The surface to be recognized here is mostly helical and crowded with charge. Acidic side chains line one stretch, lysines and arginines sit close by, and only a modest patch of alanine, glycine and leucine offers anything greasy. A binder has to answer each charge with its opposite, cover the small apolar patch, and avoid setting like against like. The target is the DUF1090 domain-containing protein from Zobellella taiwanensis; the binder is a helical minibinder of 80 residues. All structures and outcomes are computed, with binding judged by a model's view of the interface, and nothing is measured.

Target sequence: MMKMLIKTSVFLLSALSFGALASSNCSGLAGCERKFCELEGQIEQARESGHTHRLAGLTKAQRAARQSCTDEGLRRELADDIRNSEGELADYRADLKAARAAGKQDKVDKYQRKIREEQDELKRLRRQQAGFE
Starting binder sequence: KKKKIYLKMLKEFNDKNYSKNPEALGKLAREFEKHLRKSGHSRSLKRFKRFLGRPKNPHELYVFLYQQIKKVLKKEMKEE

Backbone model:
Amino acid sequence: MMKMLIKTSVFLLSALSFGALASSNCSGLAGCERKFCELEGQIEQARESGHTHRLAGLTKAQRAARQSCTDEGLRRELADDIRNSEGELADYRADLKAARAAGKQDKVDKYQRKIREEQDELKRLRRQQAGFE
Amino acid sequence: KKKKIYLKMLKEFNDKNYSKNPEALGKLAREFEKHLRKSGHSRSLKRFKRFLGRPKNPHELYVFLYQQIKKVLKKEMKEE
């Protein structure tokens, strides 16, 4: 208690709050800050597991990310992912149409499943895109 | 059997210095893609190929590859 009063009354509370912030995972963060937070978690996991080569590789990757990551770059990658997902969806819909015309029920079932999976992926990507705004 | 290959890949990743050997990292990435195709993990394969088609530095592949192998292993463990 006296250390908190001597150094300021908020230090012990700040240390507890810092622990709570570190334990908040990365869900409240976006863009590069979220990427850095996720890398920190992987570093801690490698350290606790004694995986020294992986720890060294992750530490190097974190430095590279902090030097090169920009929110604009991540936003561009995400936009590319969305465009690719939309293209895949269009291709599967064309394949479904052809499979129906050919009476190939196994392929109809396959492409219907792929369309649902791609729609789910596109929904996930669009939620991530909205998080930049 | 499918689980065994992904467990082996993670063990090698932890034991070997892939961060200093980009050729070996690239070889492991190609091996993982091959096994994704053979095992029918088509959604994981698509995400992986999309990542590989993007310009990136080797540190990005290093991080992404480990997490993708781990994710697929978890899927295999649930099927058993």

Each variant is compared with the parent sequence, meaning the best design so far.

## Asn14 to Gly, Arg47 to His, Tyr62 to Phe

On the binder's first helix, Asn14 hydrogen-bonds to target His51 and packs against it. Arg47, on helix 3, sits near target Arg124, like charge facing like. Tyr62, on helix 4, packs on target Gly57 and Leu58. Provided all three mutations are present, the binder's hold on the target is predicted to loosen greatly, so the parent sequence stands. The model finds no placement it trusts, which leaves no new contacts to read. Glycine has no side chain to offer His51, which may contribute, but the mutations are not separated.

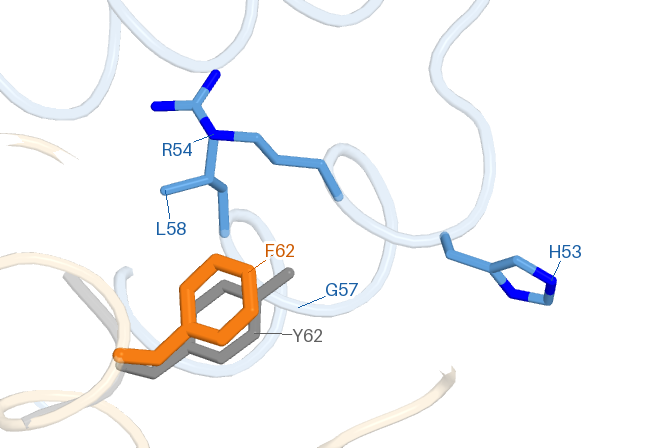
Tyr62 to Phe, with the old side chain in gray, the new one in orange and target His53, Arg54, Gly57 and Leu58 in blue; the variant is laid onto the earlier design's pose. These views use one predicted model apiece and draw its polar contacts as dashes; the text follows the consensus of the predictions, so the two can differ.

## Ser42 to Asn, Tyr66 to Phe

Ser42, on helix 3, hydrogen-bonds to target Lys114, while Tyr66, on helix 4, packs on target Arg54. The pair of mutations was evaluated for its effect on binding to the target, and the predicted call is strongly unfavorable. Neither is kept. Again the pose is too uncertain to interpret. Asparagine is still polar and phenylalanine still aromatic, so the old contacts alone do not explain so large a drop.

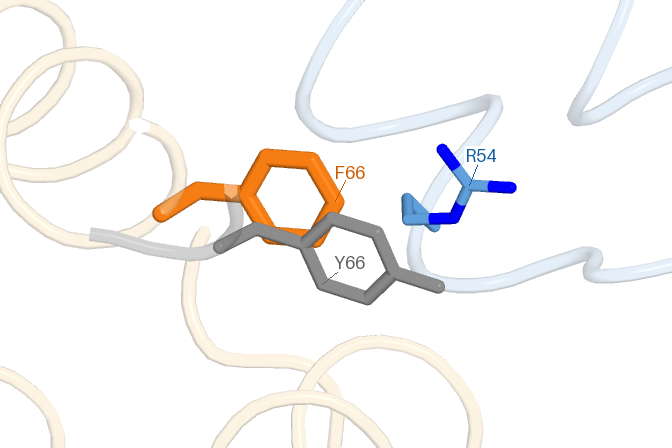
Tyr66 to Phe beside target Arg54.

## Asn17 to Gln, Ser19 to Thr, Tyr66 to Ile

Asn17 lies in the loop after helix 1 and packs on target His53. Ser19, in the same loop, only grazes target Gly57, and Tyr66 rests on target Arg54 as before. Under this triple variant, interaction with the target is predicted to be strongly disfavoured, and the parent sequence is unchanged. No reliable pose emerges, so the loss cannot be assigned to any one of the three.

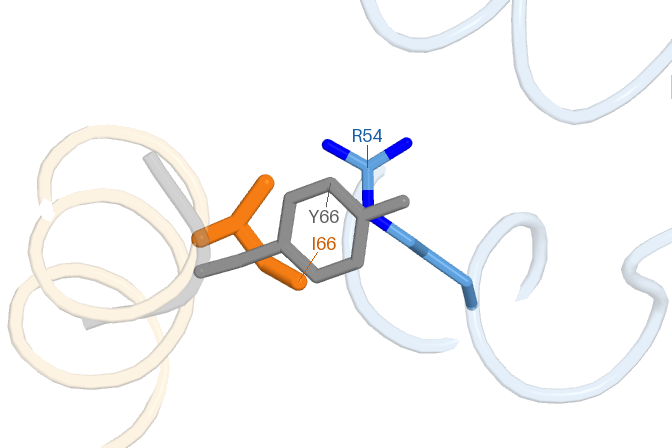
Tyr66 to Ile beside target Arg54, with the variant laid onto the earlier design's pose.

## Asn14 to Asp, Arg43 to Val, Lys46 to Arg

Asn14 contacts target His51. On helix 3, Arg43 skims target Glu117 and Glu121, and Lys46 packs on target Glu88 and forms a salt bridge with it. Taken together, these mutations may well bind the target more tightly than the running best, by the model's prediction, and all three are carried forward. Asp14 still packs on His51 and gains a salt bridge with target Arg54. Val43 now packs on Glu117 and Glu121. Arg46 keeps Glu88, adds a salt bridge with Glu118 and hydrogen-bonds to Asn84. Better charge pairing is a likely reason, though no single mutation can take the credit.

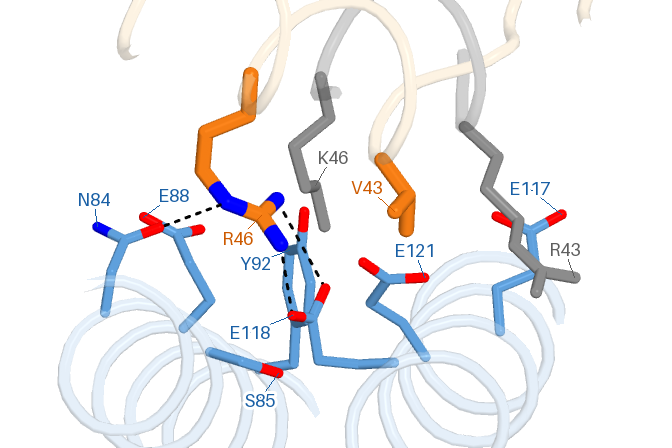
Lys46 to Arg and Arg43 to Val, with target Asn84, Ser85, Glu88, Tyr92, Glu117, Glu118 and Glu121.

## Lys16 to Gly, Tyr62 to Leu

Lys16, in the loop after helix 1, barely reaches target His53; Tyr62 covers target Gly57 and Leu58. Provided both mutations are present, the binder's hold is predicted to loosen greatly, and neither is kept. Gly16 still brushes His53, but Leu62 keeps Gly57 and loses Leu58. Hydrogen bonds from Tyr66 to target Arg54 and from Gln67 to target Gln42 disappear too. Leucine is smaller than tyrosine and lacks its ring, so it probably covers this patch less well.

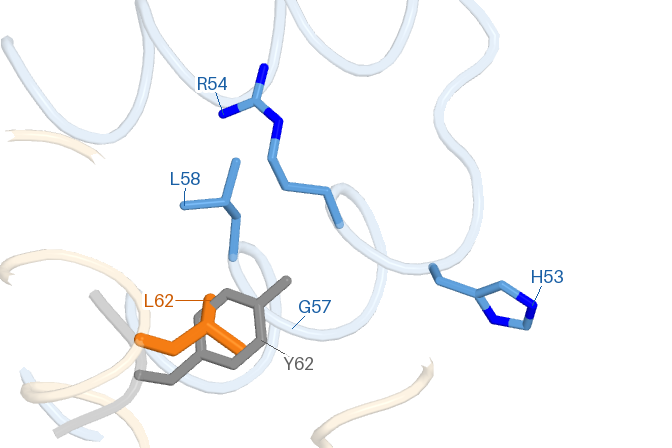
Tyr62 to Leu, with target His53, Arg54, Gly57 and Leu58.

## Asn17 to Pro, Ser19 to Tyr

In the current parent sequence, Asn17 packs on target His53, and Ser19 hydrogen-bonds to target Lys60 and packs on it. This loop variant was evaluated for its effect on binding to the target, and the predicted call is favorable. Both mutations are carried forward. Pro17 preserves the His53 contact, while Tyr19 spreads over His53, Ala56, Gly57 and Lys60. The contacts point to the larger aromatic side chain as the likely source of the gain, although the two changes are not tested apart.

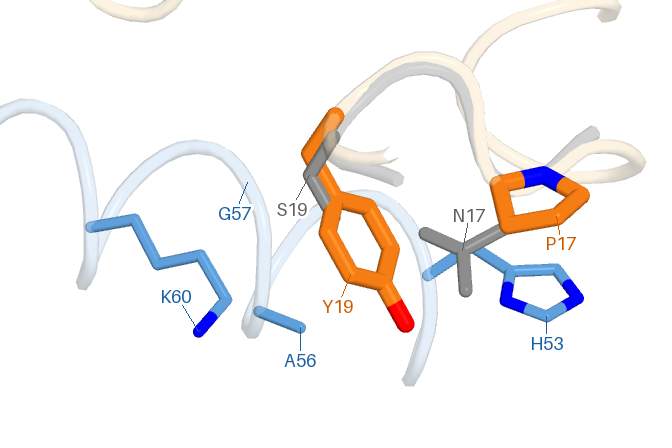
Ser19 to Tyr and Asn17 to Pro, with target His53, Ala56, Gly57 and Lys60.

## Pro17 to Tyr, Ser42 to Glu, Tyr62 to Asn

Pro17 packs on target His53, Ser42 hydrogen-bonds to target Lys114, and Tyr62 packs on target Gly57 and Leu58. Under this variant, interaction with the target is predicted to be strongly disfavoured, and the parent sequence stays. Tyr17 holds His53, and Glu42 packs on Lys114 and hydrogen-bonds to target Tyr92. Asn62, however, only grazes Gly57. A small polar side chain is a poor match for an apolar patch, which probably accounts for part of the loss.

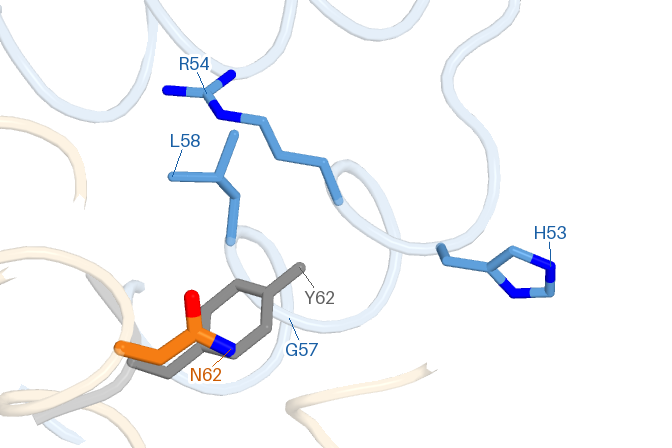
Tyr62 to Asn, with target His53, Arg54, Gly57 and Leu58.

## Asp15 to Glu, Pro55 to Gly, His59 to Leu

Asp15, on helix 1, just touches target His53. Pro55, in the loop before helix 4, has no steady contact. His59, on helix 4, packs on target Lys60, Ala61 and Ala64. As a set, these mutations may well bind the target more tightly than the running best, again as a prediction, and all are carried forward. Glu15 and Gly55 behave much like the residues they replace. Leu59 keeps Lys60 and Ala61 but gives up Ala64. Elsewhere, binder Lys56 gains a salt bridge with target Glu77, and Arg46 regains one with Glu88. Apolar leucine suits the alanine surface, but the contacts do not show which mutation matters most.

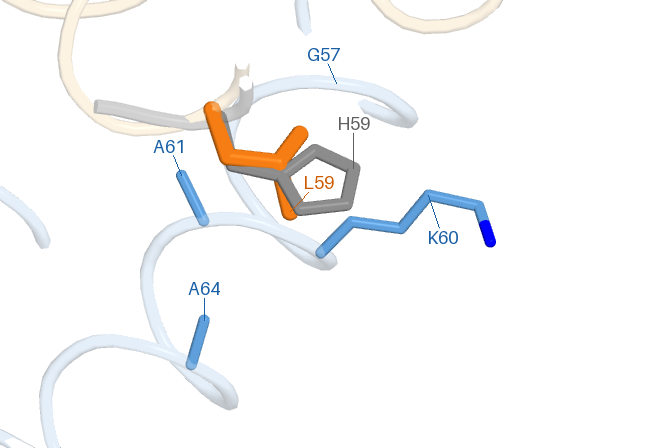
His59 to Leu, with target Gly57, Lys60, Ala61 and Ala64.

## Glu60 to Asp, Lys70 to Leu, Lys71 to Glu

All three residues are on helix 4. Glu60 forms a salt bridge with target Lys35, Lys70 comes only faintly near target Gln45, and Lys71 touches nothing steadily. Provided these mutations are present, the binder's hold on the target is predicted to stay about the same; they are not carried forward. Asp60 keeps the salt bridge, and the other two make no steady contact. Retaining the negative charge at position 60 probably matters more here than the side chain's length.

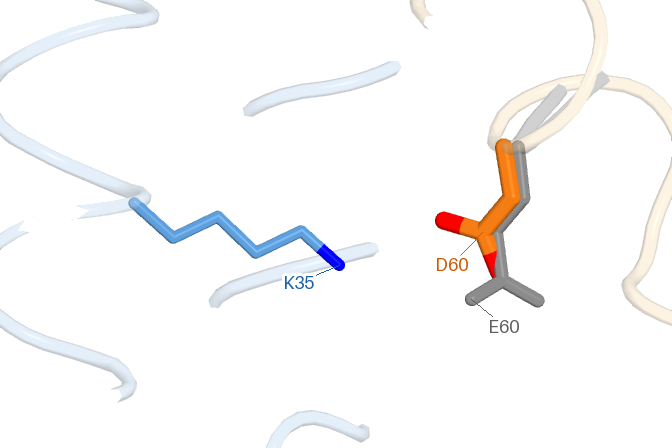
Glu60 to Asp beside target Lys35.

## Pro58 to Val, Tyr66 to Leu, Gln68 to Glu

Tyr66 packs on target Arg54; Pro58 and Gln68, also on helix 4, have no steady contact. The variant was evaluated for its effect on binding to the target, and the predicted call is neutral, so the parent sequence remains. Leu66 packs on both Arg54 and Leu58 of the target. Tyr62 gains a hydrogen bond to the backbone of target His53, while Glu60 loses its salt bridge with Lys35. The new apolar contact may offset what is lost.

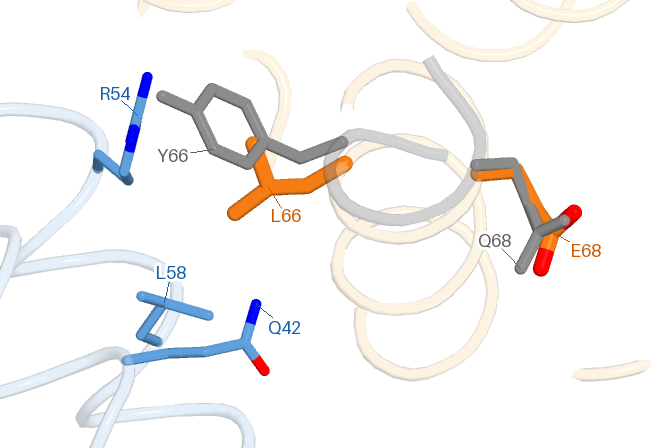
Tyr66 to Leu and Gln68 to Glu, with target Gln42, Arg54 and Leu58.

## Arg50 to Trp, Tyr62 to Leu

Arg50, on helix 3, forms salt bridges with target Asp80 and Asp81 and packs on Asn84. Tyr62 covers target Gly57 and Leu58. Under this double variant, interaction with the target is predicted to be strongly disfavoured, and neither mutation is kept. Trp50 packs on all the residues Arg50 touched, but the salt bridges are gone, and Leu62 again loses Leu58. The salt bridge between Asp14 and target Arg54 also breaks. Tryptophan is neutral and cannot balance the aspartates, a likely part of the cause.

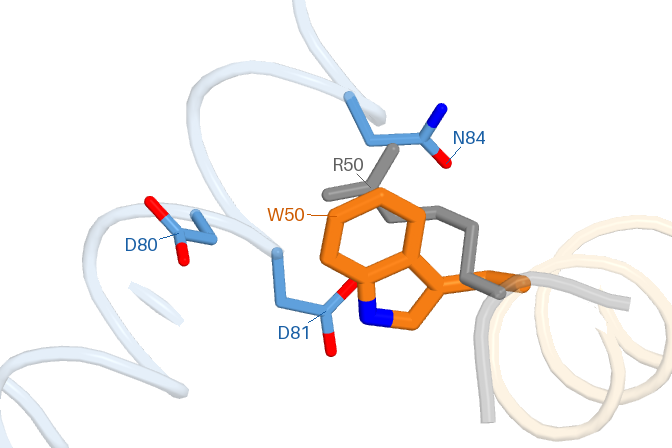
Arg50 to Trp, with target Asp80, Asp81 and Asn84.

## Ser42 to Ala, Arg50 to Lys, Leu59 to Arg

Ser42 hydrogen-bonds to target Lys114, Arg50 pairs with target Asp80 and Asp81 and packs on Asn84, and Leu59 packs on target Lys60 and Ala61. Taken together, these mutations may well bind the target far less tightly than the running best, the model predicts, and the parent sequence stands. Ala42 hydrogen-bonds to Glu117 through its backbone instead. Lys50 keeps both salt bridges but not the packing on Asn84. Arg59 packs on Lys60 and Ala64, and Arg46 loses its links to Asn84 and Glu88. Placing arginine beside Lys60 sets like charges together, which may contribute.

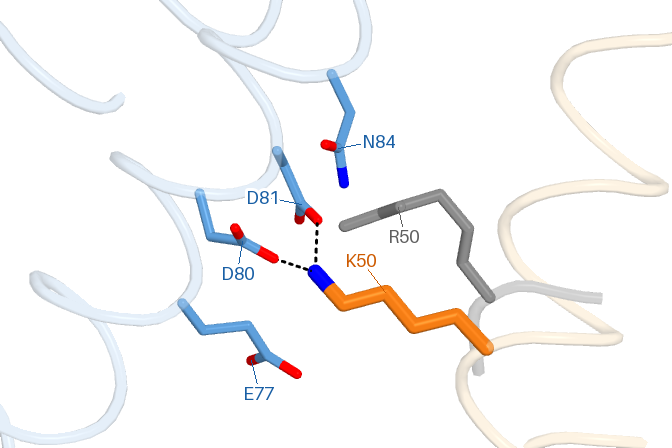
Arg50 to Lys, with target Glu77, Asp80, Asp81 and Asn84.

## Phe13 to Gln, Glu60 to Thr, Tyr62 to Phe

Phe13, on helix 1, lightly touches target Arg54. Glu60 pairs with target Lys35, and Tyr62 packs on target Gly57 and Leu58. Provided all three mutations are present, the binder's hold is predicted to loosen greatly, and none is kept. No dependable pose results. Threonine is neutral and cannot pair with Lys35, yet an earlier neutral variant also lost that salt bridge, so this alone is unlikely to explain the drop.

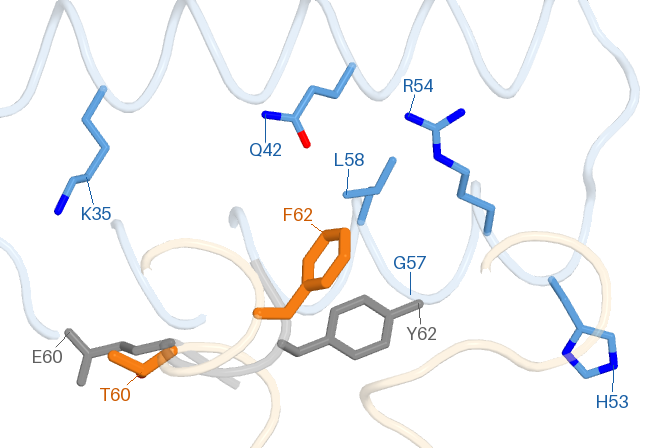
Tyr62 to Phe and Glu60 to Thr, with target Lys35, Gln42, His53, Arg54, Gly57 and Leu58.

## Arg46 to Asp, Arg50 to Met

Arg46 forms salt bridges with target Glu88 and Glu118 and hydrogen-bonds to Asn84; Arg50 pairs with target Asp80 and Asp81. The double variant was evaluated for its effect on binding to the target, and the predicted call is strongly unfavorable. The parent sequence is retained. Neither new side chain makes a steady contact, and Ser42 and Val43 lose contacts nearby. The likely reason is charge: aspartate should be repelled by the acidic surface, and methionine cannot neutralize it.

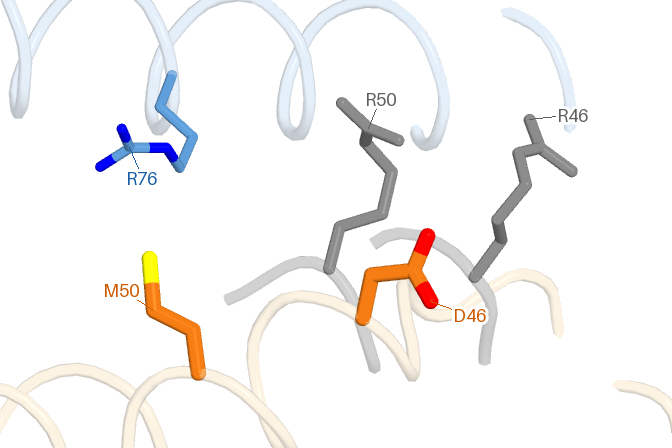
Arg46 to Asp and Arg50 to Met near target Arg76, with the old binder laid onto the new pose.

## Glu15 to Asn, Pro17 to Arg, Lys56 to Leu

Glu15 brushes target His53, Pro17 packs on the same histidine, and Lys56, in the loop before helix 4, forms a salt bridge with target Glu77. Under this variant, interaction with the target is predicted to be strongly disfavoured, and nothing is carried forward. Asn15 and Arg17 keep their contacts with His53, but Leu56 touches nothing steadily. Binder Arg50 and Arg54 both lose salt bridges with Asp80. Leucine cannot pair with Glu77, though that seems too little to explain the whole loss.

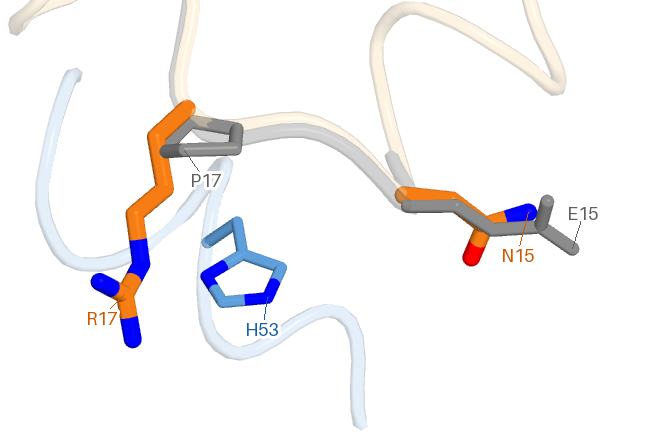
Pro17 to Arg and Glu15 to Asn beside target His53.

## Tyr66 to Leu, Lys71 to Glu

Tyr66 packs on target Arg54, and Lys71 has no steady contact. This pair of mutations may well bind the target as tightly as the running best, by prediction, and the parent sequence is kept. Leu66 packs on target Arg54 and Leu58, and Tyr62 hydrogen-bonds to the backbone of His53. Lys70 now sits near target Arg54, an unhelpful like-charge approach. Leucine's apolar contact probably makes up for the lost ring.

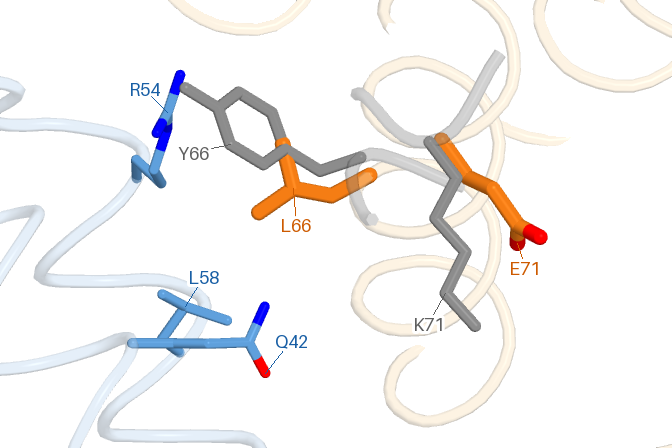
Tyr66 to Leu and Lys71 to Glu, with target Gln42, Arg54 and Leu58.

## Ser42 to Asp, Val43 to Ile, Lys70 to Gln

Ser42 hydrogen-bonds to target Lys114, Val43 packs on target Glu117, Glu118 and Glu121, and Lys70 barely nears target Gln45. Provided these mutations are present, the binder's hold is predicted to stay about the same, and they are not carried forward. Asp42 turns the hydrogen bond into a salt bridge with Lys114. Ile43 keeps Glu117 and Glu121 but not Glu118, and the hydrogen bond from Gln67 to target Gln42 is lost. Small gains and losses may simply cancel.

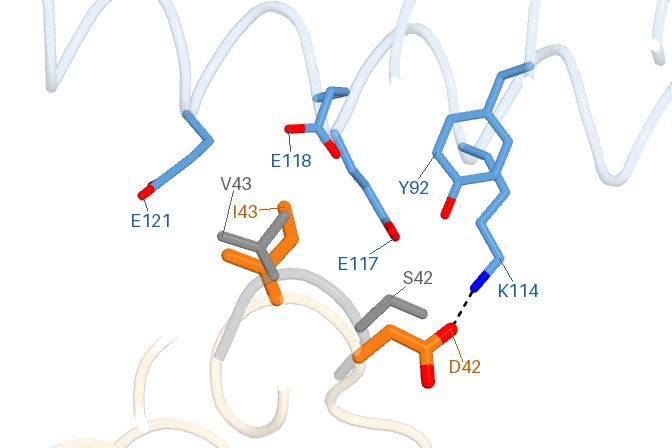
Val43 to Ile and Ser42 to Asp, with target Tyr92, Lys114, Glu117, Glu118 and Glu121.

## Asp14 to Glu, Arg54 to Ser

Asp14 packs on target His51 and forms a salt bridge with target Arg54. The binder's own Arg54, on helix 3, pairs with target Asp80 and Asp81, packs on Glu77 and hydrogen-bonds to its backbone. The variant was evaluated for its effect on binding to the target, and the predicted call is unfavorable. The parent sequence stands. Glu14 keeps His51 but loses the salt bridge; Ser54 makes no steady contact, and Arg50 lets go of Asp80. Serine is short and neutral, so it probably cannot replace arginine among these acids.

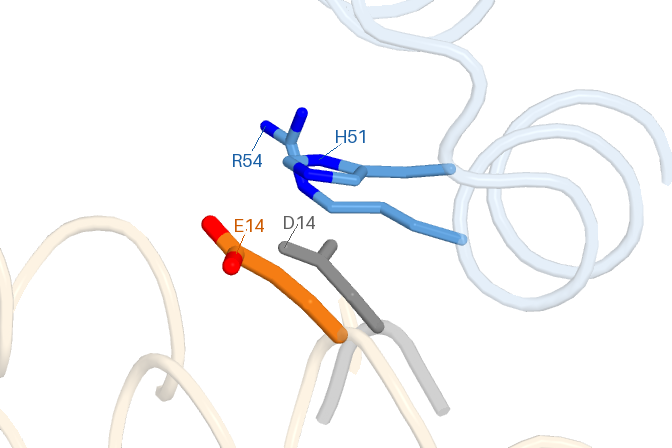
Asp14 to Glu, with target His51 and Arg54.

## The resulting design

The best design carries Asp14, Glu15, Pro17, Tyr19, Val43, Arg46, Gly55 and Leu59, and is predicted to bind far better than the starting sequence.

Final binder sequence: KKKKIYLKMLKEFDEKPYYKNPEALGKLAREFEKHLRKSGHSVSLRRFKRFLGRGKNPLELYVFLYQQIKKVLKKEMKEE

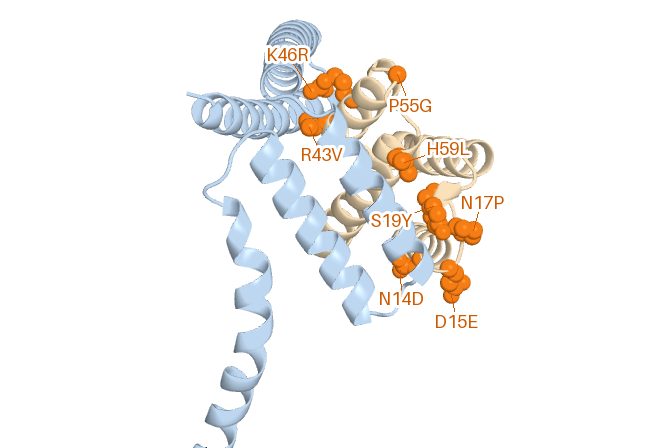
The whole final complex, with the target in pale blue, the binder in pale orange and the side chains that differ from the start as orange spheres.

## What this target wants from a binder

The predictions favor a positively charged helix 3 facing the target's acids. Arg46, Arg50 and Arg54 carry that role, and neutral or acidic replacements appear only in variants that lose. Even lysine at position 50 comes with a large loss, though alongside other changes. Lys56 adds a plausible pairing with target Glu77.

Where the target is basic, the binder does well to offer acid: Asp14 toward Arg54 and Glu60 toward Lys35, with aspartate also tolerated at position 60. At position 42, serine and aspartate both serve opposite Lys114.

The apolar patch calls for bulk. Tyr19 and Leu59 arrive in variants that gain, and Tyr62 looks hard to replace: phenylalanine, leucine and asparagine all coincide with large losses, though never alone. Position 66 is more forgiving, since leucine holds level there twice. Val43 suits its site, with isoleucine about equal.

The things to avoid are acid or neutral side chains against the target's aspartates and glutamates, added positive charge beside Lys60, and small polar residues over Gly57 and Leu58. Because the mutations are tested in groups, these remain predicted preferences, not proven rules.